Side-chain swaps in a nanobody against phosphoribosylanthranilate isomerase

The starting design was a 120-residue nanobody (VHH) modelled against phosphoribosylanthranilate isomerase from Cytophagales, possibly a single domain of that enzyme. All structures and effects on binding came from computational prediction, and none was measured. Numbering is sequential along each chain and follows no antibody scheme.

Target sequence: MVRGINNLSDARYCAGMGADSLTFRLDPAFADYLTPEAVQELSGWVAGVQLIGEFDTLPMEEINTLVQKCGLHAVLLHRRRPADELAQLTVPALKLTPWVQDMMPEDVDLRFREQAPHYLGFVLATPPSPLPNAAELLRLTEQARTYPVWLGAGFSPDNLRGFVEKVRPAGIVLQGGDEIKPGLRDFDEMEAVFEQLEEE

Starting nanobody: QWQLVESGGGLVQAGGSLRLSCTASGFLVSRATMGWYRQTAGNEREWVALISTGGITSYADSVKGRFTISRDNAKNTVYLQMNSLKPEDTAVYYCTAYGIGPRGEFLKYWGQGTPVTVSS

The predicted pose of the binder on its target:
């Protein structure tokens, strides 16, 4: 999953490198908002990827309209929504979940447990520290065994295979845009990550 | 391809019970979020019950304590046990599934529905 795609060149590059899904910030509440027309145009130039719309405050009726218009396969929701609103979605929803560094494991599990029936899975927000400690890594491993979880931290090109084999996340998250953020510094580092995903 | 087949609907008197079944093919119910929705004539579908991949259940307030969702992974089947039925439970009941397909696609599927009528 590559989040925050905002131009055609990056969309095509990530799709060509073997990204399985791309996200686009389709809510006007985002400072880096991308218009539905821009996403629709981008979607015509990429193949073999799942299209995900990121949303904050938009009503579910408008989200469903954009899902149809842009050909979205899923949505990534930044805000918690009532169960009745989530029931209106025509595609699966993922939930962006805050990284909770100091919470007890049982309190973190309760957070996921409460939401788990209503979402396809969870995307963990990037932590302040790019590398989890041993307790955090154990917690991530246990959560990933119970819930579909996408992770954007705790790995580098050098440790990626060991991380994926131990934690078994539903996927990894790379940050798109002009400059690569947490765990990645430029396109060369992103390419190294993709190469590790192709290796055995 | 994903398929969902519902059964067990019918006519029942108020206070009675029914058990709905939903048999899946093309995917494992253990790897999807399974659920039940219902629809009365002229209204939108409403959520009834969900069971996550981890077995965590959630219920609409209108059915809490009366309905139970469960999963049998060996039969690849999801059930809705409906007890203490009321006339307002009369609807077409739809099985739903959503998750990641065998090619990594994000999917949400509906069954064709099974009608339930609760007479007063």
């Amino acid at each position: 999953m590559v989040r925050g795609i905002n131009n055609l060149s990056d969309a095509r590059y990530c799709a060509g490198m073997g990204a399985d899904s791309l996200t686009f910030r389709l809510d006007p509440a985002f400072a880096d908002y991308l218009t539905p027309e821009a996403v629709q145009e981008l979607s015509g130039w990429v193949a073999g990827v799942q299209l995900i719309g990121e949303f904050d405050t938009l009503p579910m009726e408008e989200i469903n309209t954009l899902v149809q218009k842009c050909g979205l396969h899923a949505v990534l929701l930044h805000r918690r929504r009532p169960a009745d609103e989530l029931a209106q979605l025509t595609v699966p929803a993922l939930k962006l979940t805050p990284w909770v560094q100091d919470m007890m494991p049982e309190d973190v599990d309760l957070r996921f447990r409460e939401q788990a029936p209503h979402y396809l899975g969870f995307v963990l927000a990037t932590p302040p520290s790019p590398l989890p400690n041993a307790a955090e890594l154990l917690r991530l491993t246990e959560q990933a065994r119970t819930y579909p979880v996408w992770l954007g931290a705790g790995f580098s090109p050098d440790n990626l295979r060991g991380f994926v084999e131990k934690v078994r996340p539903a996927g990894i998250v790379l940050q798109g845009g002009d400059e690569i953020k947490p765990g990645l510094r430029d396109f060369d580092e992103m390419e190294a990550v993709f190469e590790q995903l192709e290796e055995e | 391809q994903w398929q969902l087949v519902e059964s067990g609907g019918g006519l029942v008197q108020a206070g009675g019970s029914l058990r709905l079944s939903c048999t899946a093919s093309g995917f494992l119910v253990s790897r999807a979020t399974m659920g039940w929705y219902r629809q009365t004539a002229g209204n939108e579908r409403e959520w009834v019950a969900l069971i996550s991949t981890g077995g965590i259940t959630s219920y609409a307030d209108s059915v809490k304590g009366r309905f139970t969702i469960s999963r049998d992974n060996a039969k690849n089947t999801v059930y809705l046990q409906m007890n203490s039925l009321k006339p307002e439970d009369t609807a077409v009941y739809y099985c739903t599934a959503y998750g990641i397909g065998p090619r990594g696609e994000f999917l949400k599927y509906w069954g064709q529905g099974t009608p339930v009528t609760v007479s007063s």

The nanobody sat on a largely nonpolar surface. Its framework residues Tyr37 and Trp47 rested on the target helix bearing Ala87, while CDR2 covered the helix bearing Arg113, Ala116, Pro117 and His118. In CDR3, Tyr98, Ile100 and Phe106 gathered around target Leu120, and Lys108 hydrogen-bonded to the backbone of target Leu89. Each design was made from, and compared with, the best one so far, termed the baseline.

Design 1. The short version for I100V with F106W was that binding was likely far worse. In the baseline, both CDR3 residues lay against target Leu120 and Trp150, and Phe106 also met Gln50, Ile52, His73 and Ala74. The variant could not be placed reliably. Shortening one side chain while enlarging the other may have spoiled a shared fit, although neither swap was tested alone.

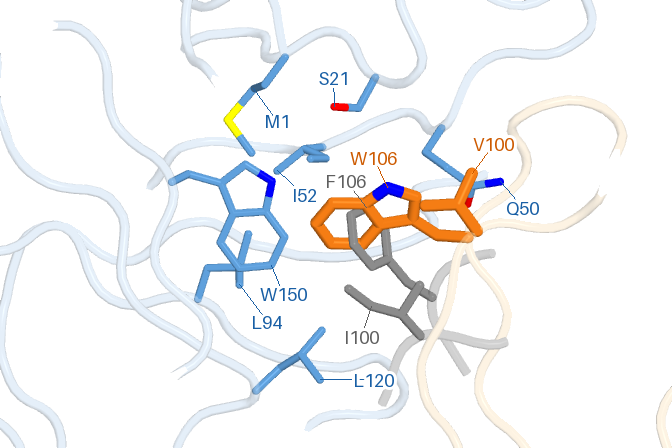
The F106W and I100V swaps near target Gln50, Leu120 and Trp150, with old side chains in gray, new ones in orange and target residues in blue. These views use one predicted model apiece and draw its polar contacts as dashes; the discussion ignores those that don't recur across predictions.

Design 2. For L107Y, the predicted verdict was stabilizing for binding. This CDR3 position only grazed target Pro92, whether as leucine or as the more polar, aromatic tyrosine, so the contacts did not explain the gain. The swap entered the baseline.

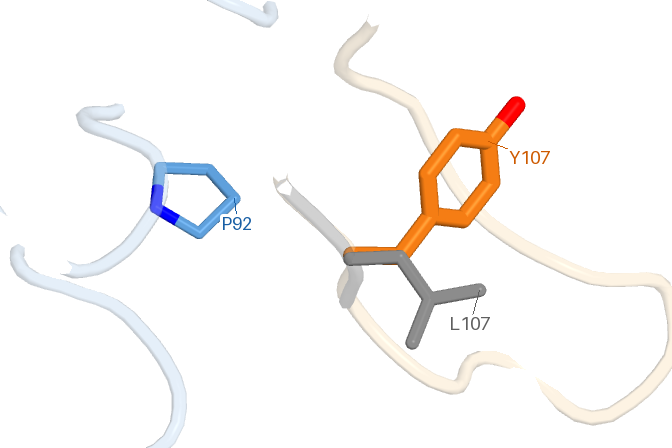
The L107Y swap beside target Pro92.

Design 3. Binding after S58D and Y98M was predicted to be stronger. In CDR2, Asp58 kept serine's contact with target Pro117 and its hydrogen bond to His118, and also packed against that histidine. In CDR3, Met98 gave up tyrosine's hydrogen bond to the target Pro117 backbone but touched Pro92 and Tyr119 as well as Leu120. Binder Thr33 also came to rest on Pro117. A carboxylate may partner histidine better, and flexible methionine may follow a nonpolar surface more closely, but their contributions could not be separated. Both swaps were carried forward.

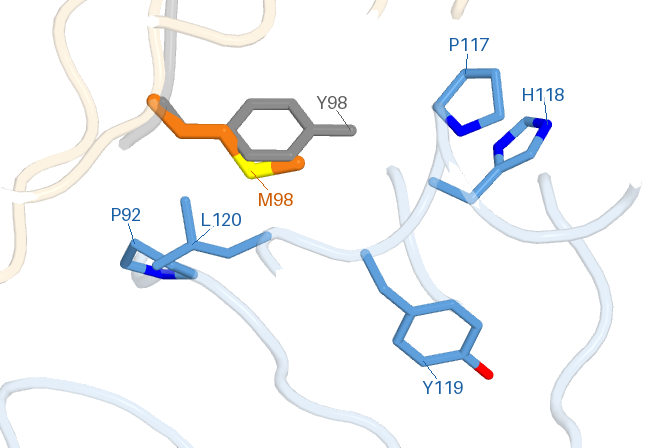
The Y98M swap among target Pro92, Pro117, Tyr119 and Leu120.

Design 4. With S52L, the binder was expected to grip the target less well. Ser52 in CDR2 had only brushed target Ala116 and Pro117, whereas leucine pressed against Ala116 and Tyr147. However, binder Thr33 lost its contact with target Pro117, while target His118 lost both its packing with Leu50 and its hydrogen bond with Asp58. Binder Lys108 gained a hydrogen bond to the target Leu86 backbone, but binder Glu44 drew close to the like-charged target Asp84. The added bulk appeared to have shifted the nanobody, and serine was retained.

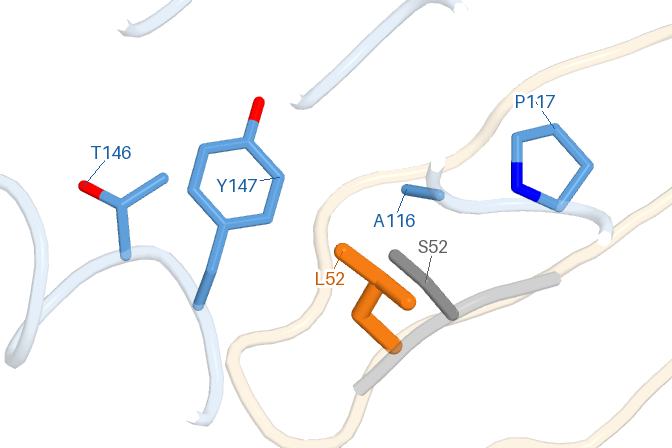
The S52L swap near target Ala116, Pro117, Thr146 and Tyr147.

Design 5. In short, K108E likely made binding far worse. The CDR3 lysine had lain along target Val91 and Pro92 and hydrogen-bonded to the Leu89 backbone, and no dependable pose emerged after the swap. Glutamate is shorter and negatively charged, so it was probably a poor partner for the backbone carbonyls of this loop.

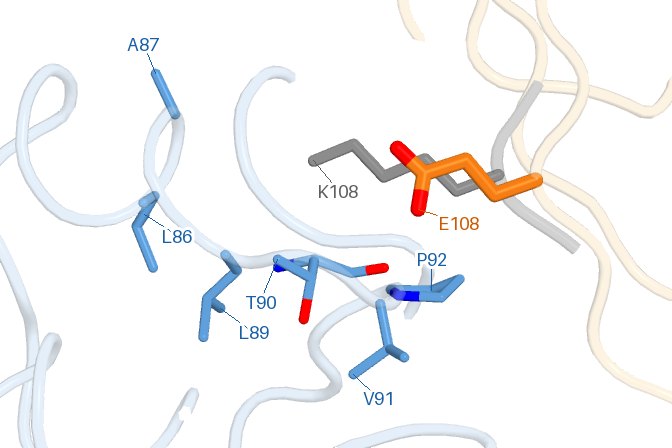
The K108E swap beside target Leu89, Thr90, Val91 and Pro92.

Design 6. The pairing of M98L with F106H was computed to be strongly destabilizing for binding. Binder Met98 had covered target Pro92, Tyr119 and Leu120, and Phe106 had occupied a site lined by Ile52, Ala74, Leu94, Leu120 and Trp150. The variant's placement was too uncertain for contacts to be assigned. Branched leucine may have lacked methionine's reach, or the smaller, polar histidine ring may have suited its hydrophobic surroundings poorly.

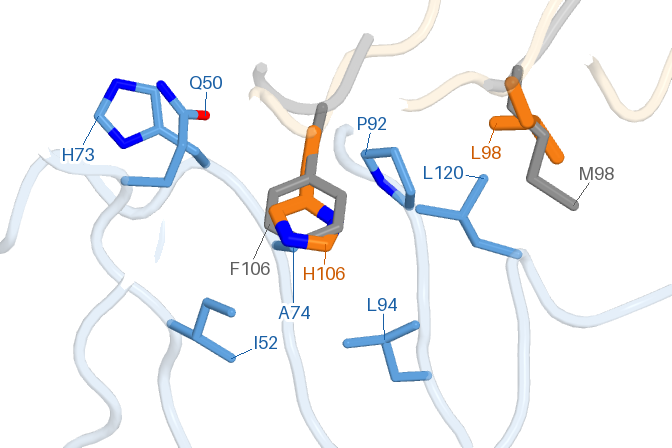
The F106H and M98L swaps among target Ile52, Pro92, Leu94 and Leu120.

Design 7. Predicted binding after F106Q was far weaker. Phenylalanine had packed across several target strands while its backbone hydrogen-bonded to target Gln50; with glutamine, no convincing complex was obtained. Since glutamine could in principle make the same backbone bond, this single swap pointed to the nonpolar ring as the important feature. That reading agreed with the two paired designs that had replaced Phe106.

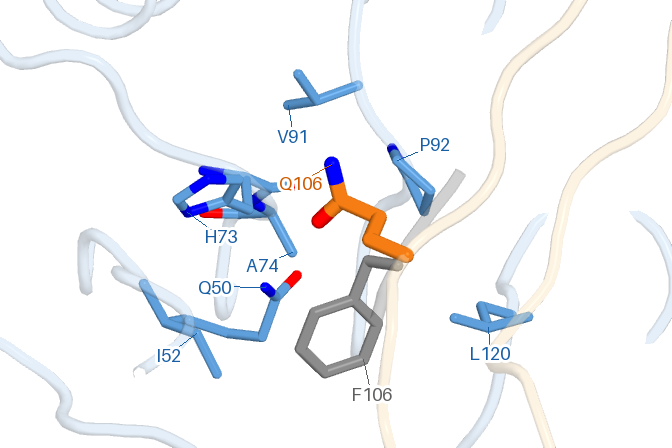
The F106Q swap laid onto the baseline pose, near target Gln50, Ile52, Ala74 and Leu120.

Design 8. With S52W, the modelled grip on the target was worse. Tryptophan reached target Ala116, Tyr147 and Pro148, well beyond serine's light touch. Binder Trp47 exchanged target Ala83 for Pro117, and binder Ile56 gained Thr146, but the contacts of Thr33 with target Pro117 and of Leu50 with target His118 disappeared again. As with leucine, new local packing seemed to come at the expense of neighbouring residues.

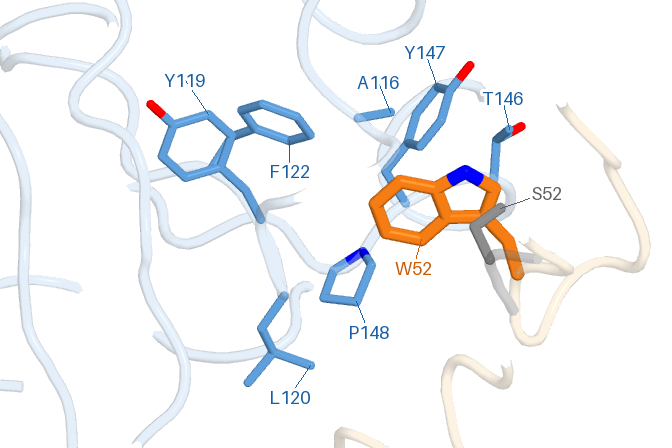
The S52W swap near target Ala116, Tyr147 and Pro148.

Design 9. For L50F with S52E, the likely result was much worse binding. Phe50 in CDR2 preserved leucine's contacts with target Pro117 and His118, while Glu52 merely skimmed Thr146 and Tyr147 in place of Ala116 and Pro117. Binder Asp58 lost its hydrogen bond to target His118, and Met98 lost touch with target Pro92. Crowding or an unpartnered charge could have been responsible, and neither swap was kept.

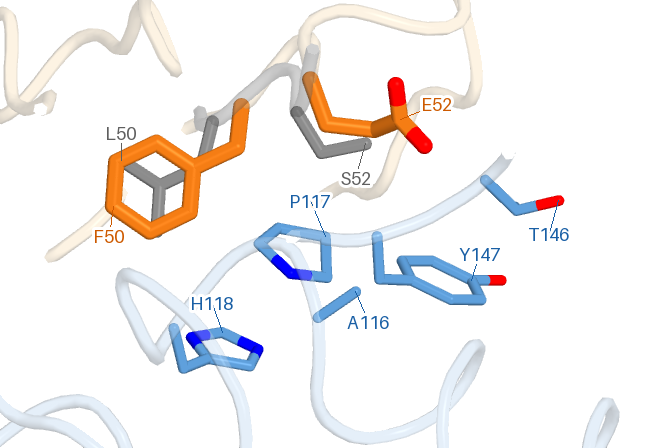
The L50F and S52E swaps near target Pro117, His118, Thr146 and Tyr147.

Design 10. The computed verdict on T33F with T57I was neutral for binding. Phe33 in CDR1 kept threonine's contact with target Pro117 and added Leu120 and Pro148, while binder position 57 stayed at the fringe of Pro117. Binder Ile56 gained target Ala116, and Met98 lost target Tyr119. The ring was apparently accommodated without net benefit to the pair, so the baseline stood.

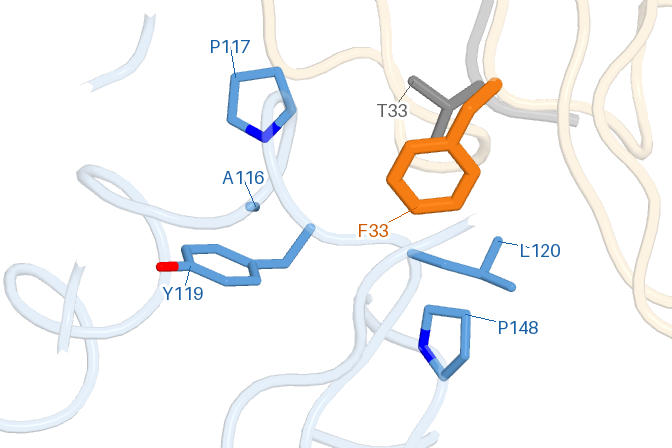
The T33F swap beside target Pro117, Leu120 and Pro148.

Design 11. Binding after I56Y was expected to be weaker. Tyrosine retained the CDR2 isoleucine's packing against target Arg113 and Pro117 and extended it to Tyr147. These contacts offered no clear reason for the decline, and isoleucine stayed.

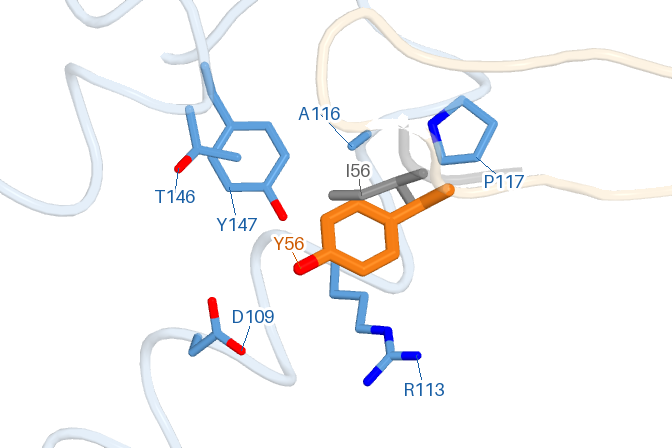
The I56Y swap near target Arg113, Pro117 and Tyr147.

Design 12. With S52T, the nanobody was predicted to hold the target less firmly. Threonine made no consistent contact where serine had brushed target Ala116 and Pro117. The surrounding changes matched those seen with tryptophan, including the separation of binder Thr33, Trp47 and Leu50 from target Pro117, Ala83 and His118, respectively. That an extra methyl group sufficed suggested that this position tolerated little beyond serine's size.

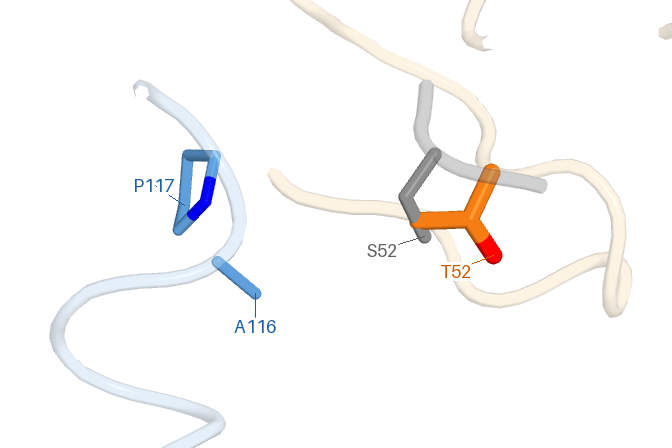
The S52T swap beside target Ala116 and Pro117.

Design 13. Put briefly, L50K with K108P likely left binding far worse. Binder Leu50 had covered target Pro117 and His118, and Lys108 had engaged the target loop from Leu89 to Pro92. No trustworthy pose was found for the variant. Lysine would bring charge into a packed site, while proline would remove a hydrogen-bond donor and constrain CDR3; either might have accounted for the loss.

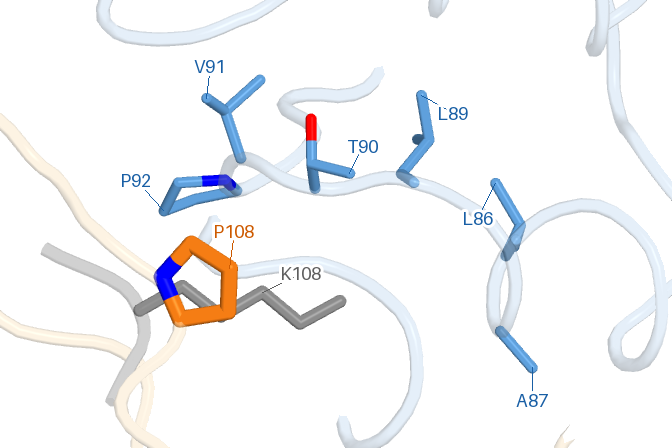
The K108P swap laid onto the baseline pose, beside target Leu89, Val91 and Pro92.

Design 14. Together, I56M and D58L were predicted to be strongly destabilizing for binding. Met56 kept isoleucine's contacts with target Arg113 and Pro117 and added Tyr147. Leu58 still lay against target Pro117 and His118 but could not make aspartate's hydrogen bond, and binder Phe106 lost target Leu94. The missing bond to His118 was a plausible cause, although the methionine may also have contributed.

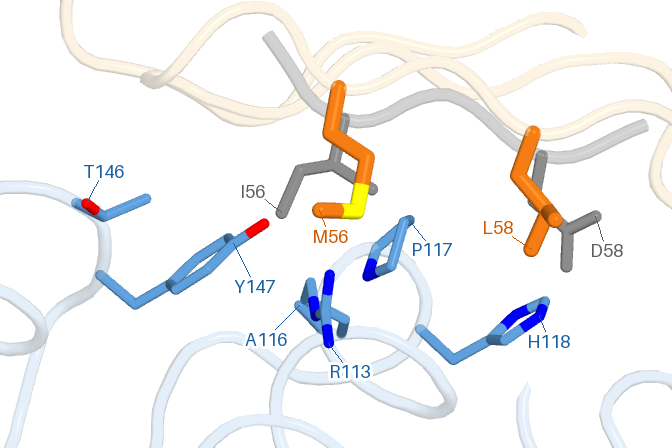
The I56M and D58L swaps near target Arg113, Pro117, His118 and Tyr147.

Design 15. Modelled binding after G55D and E105Q was stronger. Position 55 in CDR2 had no persistent target contact before or after, and position 105 in CDR3 only grazed target Gln50 in both forms. The one new contact lay elsewhere, between binder Lys108 and target Thr90. The contacts therefore explained little, and an indirect effect on loop shape or charge distribution remained conjecture. Both swaps joined the baseline.

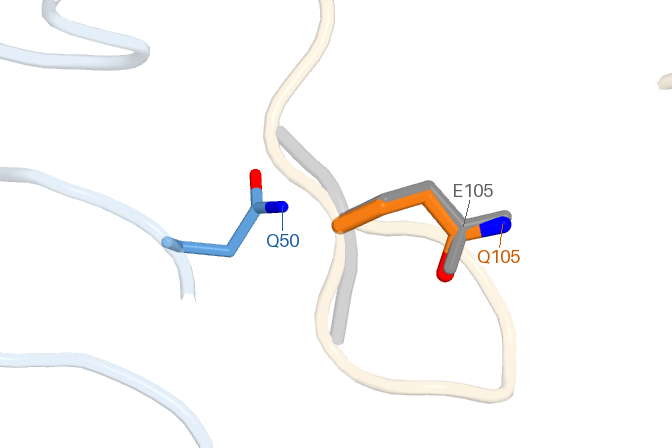
The E105Q swap beside target Gln50.

Design 16. With T57L, the predicted grip was about the same. Leucine, like threonine, scarcely reached target Pro117, although neighbouring binder Ile56 gained target Ala116. As with the earlier isoleucine, a hydrophobic side chain seemed to have little to engage here, and the swap was not adopted.

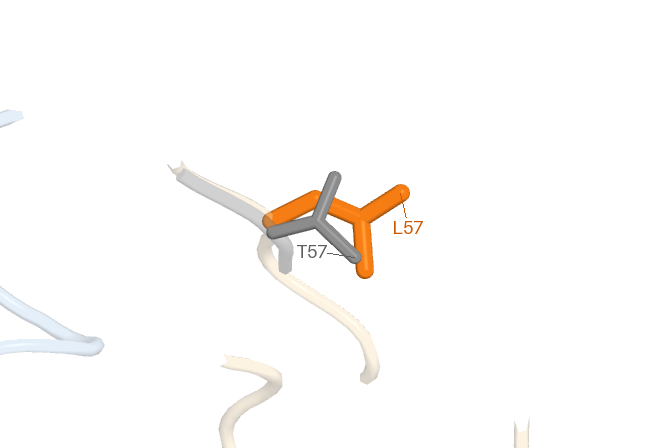
The T57L swap, with no target residue near enough to be drawn.

The best design overall was design 15, which carried G55D, S58D, Y98M, E105Q and L107Y. It was predicted to bind far better than the starting nanobody, and its interface was modelled with confidence.

Final nanobody: QWQLVESGGGLVQAGGSLRLSCTASGFLVSRATMGWYRQTAGNEREWVALISTGDITDYADSVKGRFTISRDNAKNTVYLQMNSLKPEDTAVYYCTAMGIGPRGQFYKYWGQGTPVTVSS

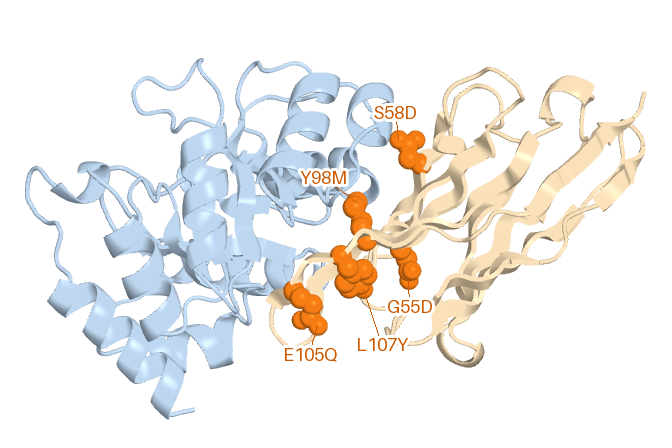
The final complex, with the target in pale blue, the binder in pale orange and the side chains that differ from the start as orange spheres.

Taken together, the predictions favored a binder whose CDR3 placed phenylalanine at 106 against target Ile52, Leu94, Leu120 and Trp150, and lysine at 108 along the target loop at Leu89. Nonpolar Met98 and Ile100 completed this surface, though they were varied only in paired swaps. Around target Pro117 and His118, the preferred CDR2 offered aliphatic Leu50 and Ile56, a small serine at 52 and a hydrogen-bonding aspartate at 58, while framework Tyr37 and Trp47 covered target Ala87. At the margins, binder Tyr107 and the combination of Asp55 with Gln105 were favored for reasons the contacts left unclear. The predictions argued against replacing the phenyl ring at 106, reversing the charge at 108, enlarging residue 52 or placing tyrosine at 56, and, less directly, against giving up the hydrogen bond to target His118.